Editing a minibinder against a Pseudomonadota protein

The target, possibly a single domain, is a Pseudomonadota protein annotated as RNA signal recognition particle: MSFIDGFVLAVPTANKQAFRDQATFAAKVFIEHGALRVIECWGEEVTEGEKTDFLRAVQAKDDETVMFSWIEWPSRAARDAGNDKVANDPRMQPDAKEQRHFDGTRMIYGGFSPLLDVRAT

The starting design is an 82-residue minibinder: MSESERESVEAERKLFRKMIKILRREKEENRREKLSPELSEKFKQLIKNLELMEKYPNYSAMYFSVILSAFDRLRREFLRLR

This is the structural model for those sequences.
């Protein structure tokens, strides 16, 4: 059964390209370690709710855009093994040359088993 | 770097320092009580990764989530053994 790592975060709208560049590199490393798919979605039509919504969930500021993202793995076991390899991959380690692109303390994330997985074709 | 950006970086560093402190305490208890040799290496590597993130607060969002998830998993495994 597939397994999903899900994320919601607020990214300064001005940092879109830099965030995309860093995320593109990171996604390649995840795929090399067994992820099937990495999808990162830039918020375009994010609805405000009466009690909650994506904006409130991550305390998005007026100059930030919400991202909704996930990593698909072929199984829970493949995800655990792959994440262990990613955690220790030197290419993922931060260094002094990179710039900050988002506030990690407001990011939410978790692991999910698909309750339903229906595909076209 | 803006004042808001500096506050955010400091909040993340605080989080990592707290996590490192917890892991060092649990790693030492694991060693002292001889609970799991496998966990000793996991503690060591995760502490090293967190120390780098505390020093350089510019990690990818996906990597950040992986490290936080690894912290939760390692803690759950340790607490089951003690």
């Amino acid at each position: 059964m597939s397994f999903i790592d899900g994320f919601v975060l607020a990214v300064p709208t001005a940092n879109k390209q830099a965030f995309r560049d860093q995320a593109t590199f990171a996604a390649k490393v995840f795929i090399e370690h067994g992820a099937l798919r990495v999808i990162e979605c830039w918020g375009e039509e994010v609805t405000e709710g009466e009690k909650t919504d994506f904006l409130r969930a991550v305390q998005a500021k007026d100059d930030e855009t919400v991202m909704f993202s996930w990593i698909e793995w072929p199984s829970r076991a493949a995800r655990d093994a792959g994440n262990d390899k990613v955690a220790n991959d030197p290419r993922m380690q931060p260094d002094a040359k990179e710039q900050r692109h988002f506030d990690g303390t407001r990011m939410i994330y978790g692991g999910f088993s698909p309750l339903l997985d229906v595909r076209a074709t | 770097m803006s004042e808001s950006e500096r506050e955010s970086v400091e909040a993340e560093r605080k989080l990592f320092r707290k996590m490192i402190k917890i892991l060092r305490r649990e790693k030492e208890e694991n060693r002292r009580e001889k609970l799991s040799p496998e966990l000793s290496e996991k503690f060591k590597q995760l502490i090293k990764n967190l120390e780098l993130m505390e020093k350089y607060p510019n990690y990818s969002a996906m990597y950040f989530s992986v490290i936080l998830s690894a912290f939760d998993r390692l803690r759950r495994e340790f607490l089951r053994l003690r």

The target's site combines strands bearing Phe7 and Tyr109, helices bearing Phe30 and Asn83, and a loop running through Pro94 and Phe102. Every structure and outcome here is computed, and none is measured. Each candidate is made from the incumbent, the best design so far, and its edits carry forward only if it replaces that design.

What does Tyr56Asp + Met62Ala + Phe64Met do to target engagement?

Prediction: Probably little, so the incumbent stays. Binder Ala62 keeps only Phe7 and Phe30 of the broad target patch that methionine covers. Binder Met64 still lies against target Gly104 and Met107, while Asp56, in the binder's loop, keeps target Pro94 and Ala96 but loses Asp95. The remaining contacts apparently suffice.

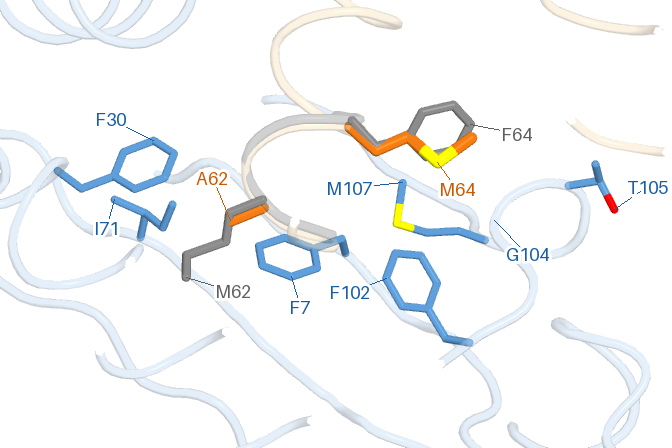
Met62Ala and Phe64Met, old side chains gray and new ones orange, with target residues including Phe7, Phe30 and Met107 in blue. Dashes in these pictures mark polar contacts in a single prediction; the text follows the consensus of the predictions, so the two can differ.

Is Asn49Trp + Asn58His + Ala61Leu likely to make the binder stickier?

Prediction: No, likely far less sticky. In the incumbent, binder Asn49 hydrogen-bonds to target Ala87 and Asn88, binder Asn58 to the target backbone at Asp95 and Glu98, and binder Ala61 nestles against target Phe19 and Phe102. Larger side chains may disrupt these fits, but the candidate cannot be placed reliably, leaving the cause uncertain.

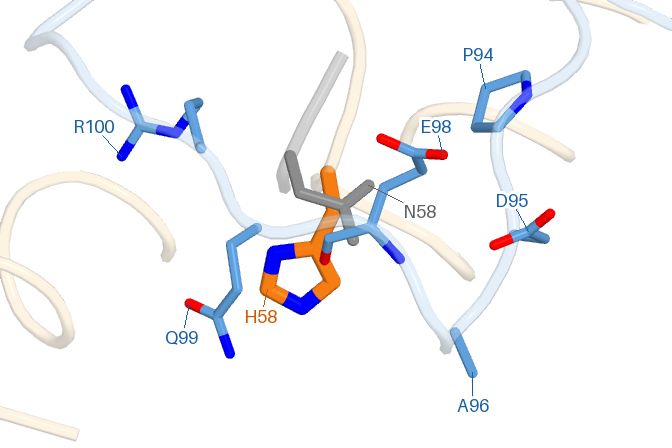
Asn58His with target Asp95, Glu98, Gln99 and Arg100.

Would the Ala70Val variant outcompete the incumbent?

Prediction: Yes, plausibly, and it becomes the incumbent. Alanine at this spot on binder helix 3 makes no lasting contact, whereas valine reaches target Asn83. Nearby, binder Ser69 and Arg73 gain hydrogen bonds to target Arg79 and the Asp80 backbone, respectively. A little extra bulk seems to fill a gap and settle the helix.

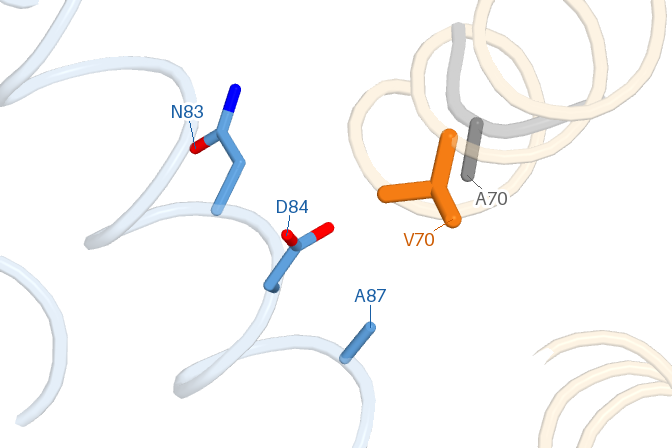
Ala70Val with target Asn83, Asp84 and Ala87.

Does Tyr56Leu + Phe64Thr weaken the interaction?

Prediction: Yes, it is expected to weaken. Binder Phe64 rests against target Phe102, Gly104 and Met107, none of which the short, polar threonine holds. Binder Leu56 loses target Asp95, but so does the earlier aspartate variant with no net cost, making position 64 the likelier cause.

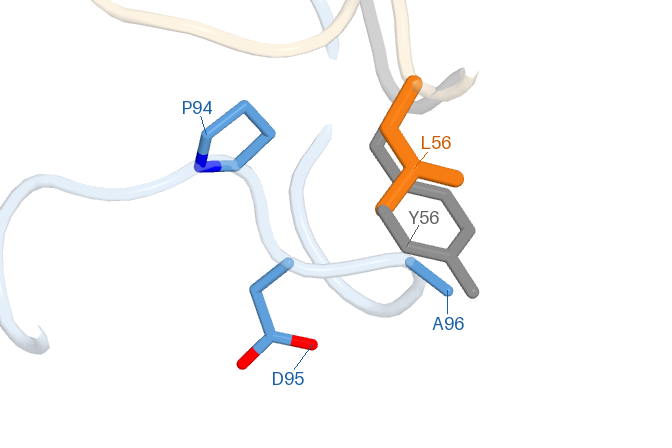
Tyr56Leu with target Pro94, Asp95 and Ala96.

Does Ser8Gln + Val66Trp make the binder bind better?

Prediction: No, modelled binding is far worse. On binder helix 1, Gln8 loses serine's hydrogen bonds to target Arg100 and Asp103. Binder Trp66 adds contacts with target Asp5, Trp73 and Arg79, yet binder Ser69 loses its bond to that arginine. The large ring may crowd helix 3, though either edit could be responsible.

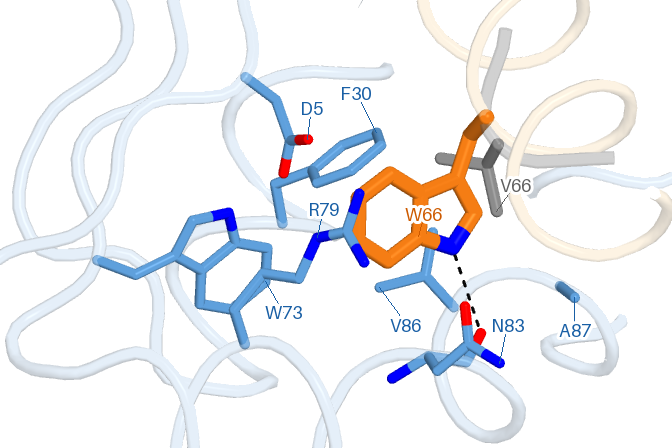
Val66Trp with target Phe30, Trp73, Arg79 and Asn83.

Does Gln45Glu + Ser65Tyr sacrifice binding strength?

Prediction: No, computed strength improves, and both edits carry forward. Binder Tyr65 keeps serine's contact with target Tyr109 and is long enough to hydrogen-bond to target Asp5. On binder helix 2, Glu45 adds a hydrogen bond to target Asn88, whose amide suits a carboxylate partner. Either new bond could contribute.

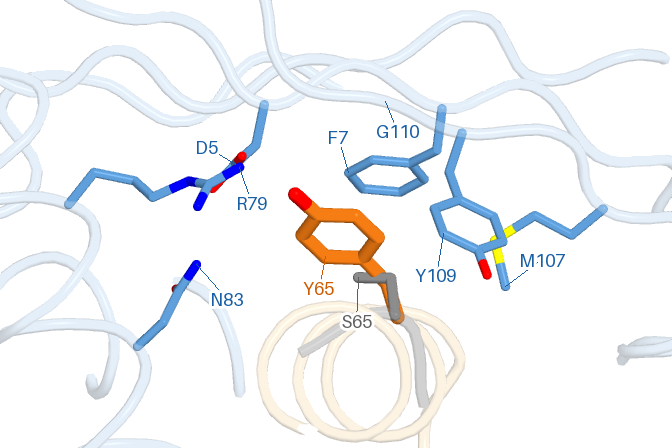
Ser65Tyr with target Asp5, Phe7 and Tyr109.

What follows for target engagement from Ala11Ile + Ala61Ser + Arg73Met?

Prediction: Probably no change, and the incumbent stays. Binder Ile11 sits more fully against target Thr105, binder Ser61 loses target Phe19, and binder Met73 gives up arginine's salt bridges to target Asp80 and Asp84. Gains and losses may cancel, or those bridges may be worth little.

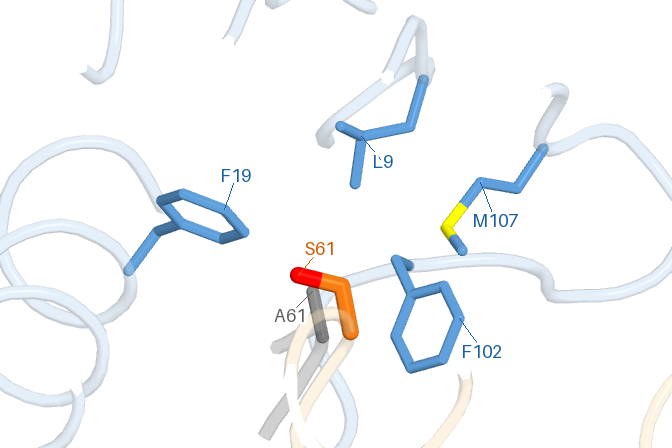
Ala61Ser with target Leu9, Phe19 and Phe102.

Is Ser4Lys + Phe64Ser likely to make the binder stickier?

Prediction: No, likely less sticky. Binder Lys4 replaces a hydrogen bond to target Lys61 with a nearby like charge. Binder Ser64 only grazes target Met107, losing the ring's contacts with Phe102 and Gly104. Repulsion may contribute, but the result echoes threonine at 64, whereas the large, nonpolar methionine appears tolerated.

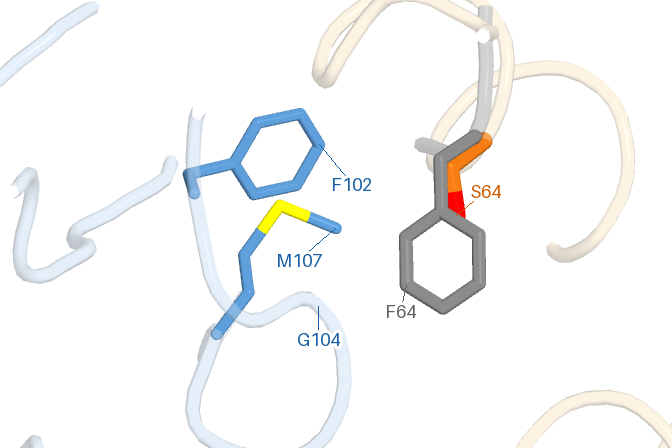
Phe64Ser with target Phe102, Gly104 and Met107.

Would the Tyr63Ile + Val70Ile + Arg73Gly variant outcompete the incumbent?

Prediction: No, plausibly it would lose by a wide margin. Binder Ile63 lacks tyrosine's hydrogen bond to the target Ala87 backbone and its reach to Gln93 and Pro94. Binder Ile70 merely brushes target Asn83, and binder Gly73 drops the salt bridges and may loosen helix 3. Since the Met73 candidate holds level without those bridges, their loss alone is an unlikely explanation.

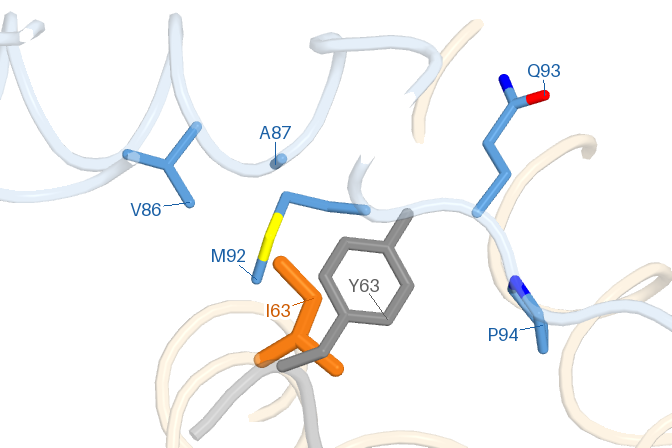
Tyr63Ile with target Ala87, Met92, Gln93 and Pro94.

Does Glu45Lys + Val70Leu weaken the interaction?

Prediction: Yes, the modelled interaction weakens. Binder Lys45 loses the hydrogen bond to target Asn88. Binder Leu70, like isoleucine, only skims target Asn83 despite being larger than valine, suggesting that shape matters here. Either edit could carry the cost.

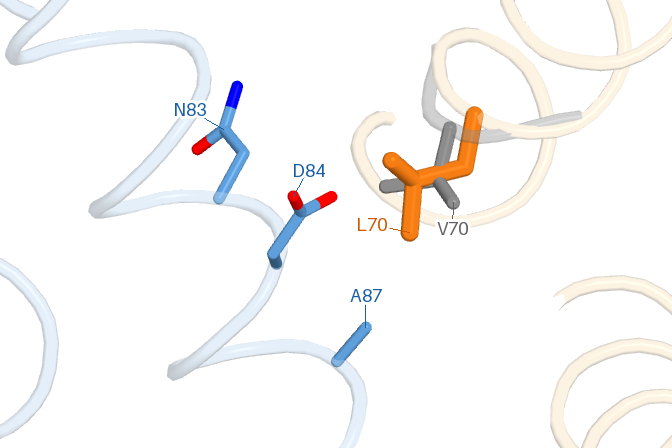
Val70Leu with target Asn83, Asp84 and Ala87.

Does Val66Ala improve binding?

Prediction: No, computed binding stays about the same, so the incumbent keeps valine. Binder Ala66 retains target Asn83 but lets go of Phe30, Val86 and Ala87. Binder Tyr63 picks up target Val86, perhaps compensating. This position seems to accept shrinking more readily than tryptophan's bulk.

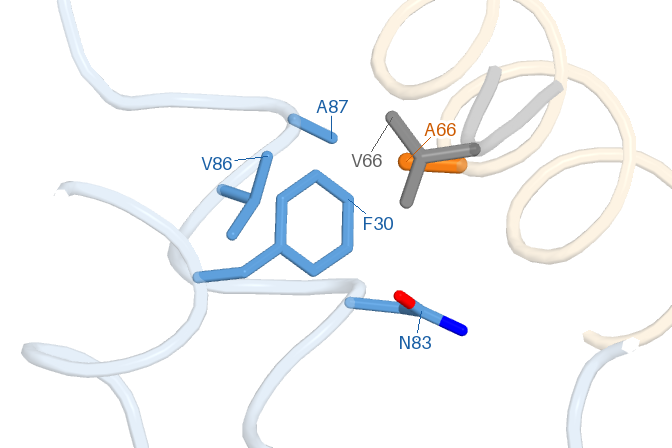
Val66Ala with target Phe30, Asn83, Val86 and Ala87.

Does Glu45Leu + Asp72Pro sacrifice binding strength?

Prediction: Yes, strength is expected to fall. Binder Leu45 touches target Asn88, but its side chain cannot hydrogen-bond. Binder Asp72 has only a glancing contact with target Tyr109 to lose, so any harm from proline more likely comes from distorting helix 3.

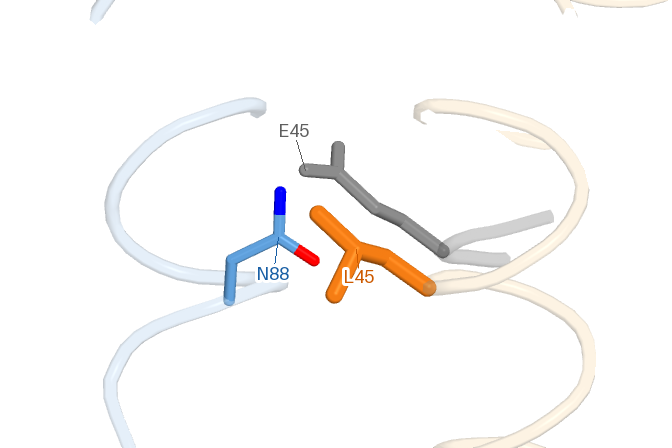
Glu45Leu with target Asn88.

How does Glu5Tyr + Tyr59Asn + Ile67Leu affect target engagement?

Prediction: Engagement is probably weaker. Binder Asn59 trades tyrosine's packing against target Pro94 and Phe102 for hydrogen bonds to the target backbone from Gln99 to His101. Binder Tyr5 bonds to the target Arg100 backbone, binder Pro57 loses its bond to that residue, and binder Leu67 keeps target Ala87. The new polar contacts, which must compete with water, may not repay the lost packing.

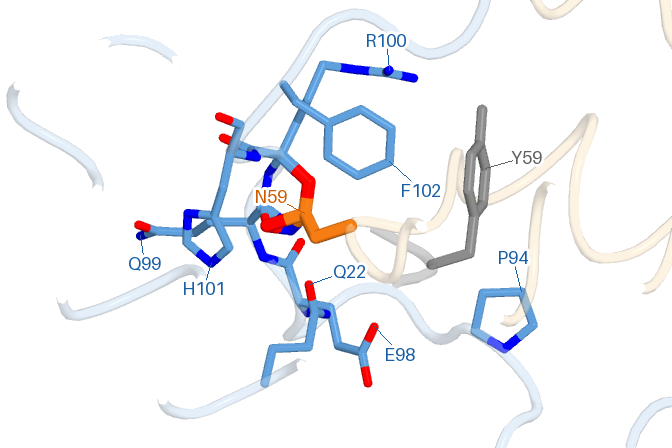
Tyr59Asn with target Pro94, Gln99, Arg100, His101 and Phe102.

Is Met62Ala + Tyr65His + Val66Ala likely to make the binder stickier?

Prediction: Yes, likely stickier, and this becomes the incumbent. Binder His65 keeps the hydrogen bond to target Asp5 and the contact with Tyr109, and adds Phe7. Binder Ala62 retains only target Phe30 and binder Ala66 loses target Ala87, but binder Ala61 now reaches target Phe7 and Leu9. Smaller side chains may let helix 3 sit closer to the strands. Both alanines appear in earlier ties, so histidine or the combination may be responsible.

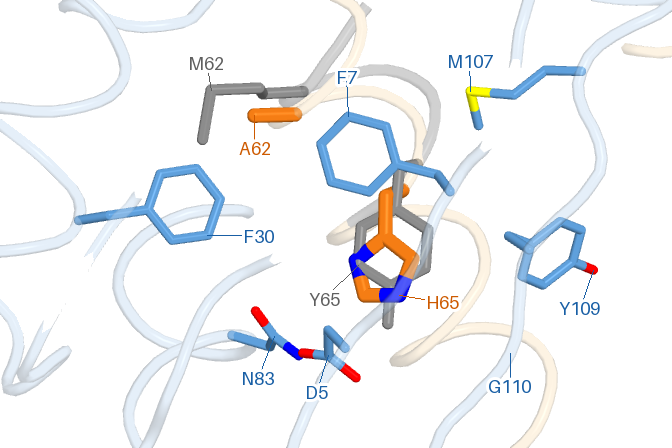
Tyr65His and Met62Ala with target Asp5, Phe7, Phe30 and Tyr109.

Would the Val9Asp + Tyr56Met variant outcompete the incumbent?

Prediction: No, plausibly it would lose. Binder Asp9 turns valine's contact with target Arg100 into a salt bridge, and binder Met56 keeps tyrosine's partners, so the direct contacts do not explain the drop. The cost may be indirect: binder Ser8 loses its bond to target Arg100, and binder Asn58 lets go of target Glu98.

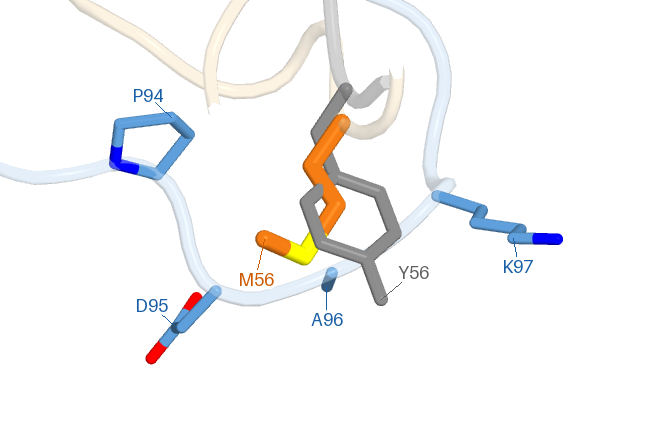
Tyr56Met with target Pro94, Asp95, Ala96 and Lys97.

Does Asp72Asn weaken the interaction?

Prediction: No, the modelled interaction is essentially unaffected, and the incumbent stays. Binder Asn72 hydrogen-bonds to target Tyr109, which aspartate hardly reaches. The bond may simply replace one to water.

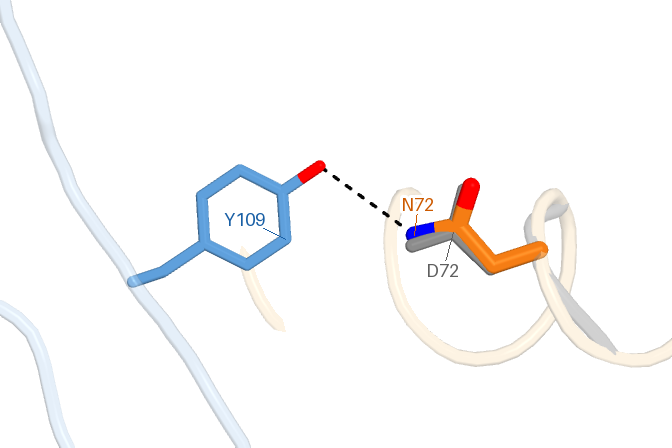
Asp72Asn with target Tyr109.

The best design overall, predicted to bind far better than the start, carries Gln45Glu + Met62Ala + Ser65His + Val66Ala + Ala70Val: MSESERESVEAERKLFRKMIKILRREKEENRREKLSPELSEKFKELIKNLELMEKYPNYSAAYFHAILSVFDRLRREFLRLR

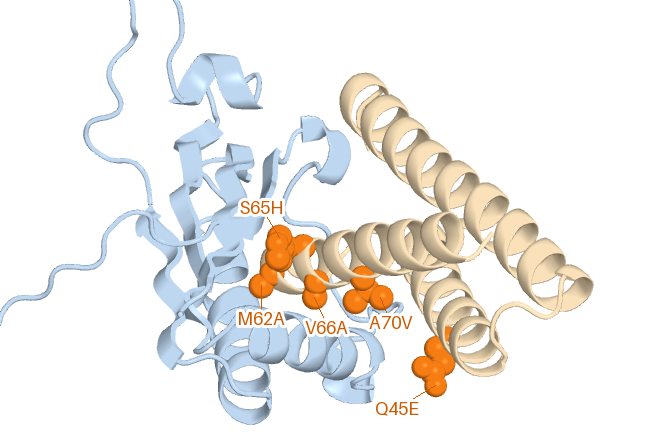
The final complex, target pale blue and binder pale orange, with side chains that differ from the start as orange spheres.

What does this target want from a binder?

The predictions favor a closely fitting helix 3, with small side chains at binder positions 61, 62 and 66, tyrosine at 63, and a large nonpolar residue at 64 against target Met107. They favor a ring at binder 65 that can hydrogen-bond to target Asp5, and valine at binder 70 against target Asn83. Only that valine's benefit is isolated; the rest is inferred mostly from combined edits.

Around this helix, they favor keeping binder Glu45 and Asn49 bonded to target Asn88, and binder Ser8, Asn58 and Tyr59 against the target's loop. They lean against bulk at binder 66, small polar residues at 64, leucine or isoleucine at 70, proline or glycine late in helix 3, and positive charge beside target Lys61. An added hydrogen bond or salt bridge does not reliably improve predicted binding.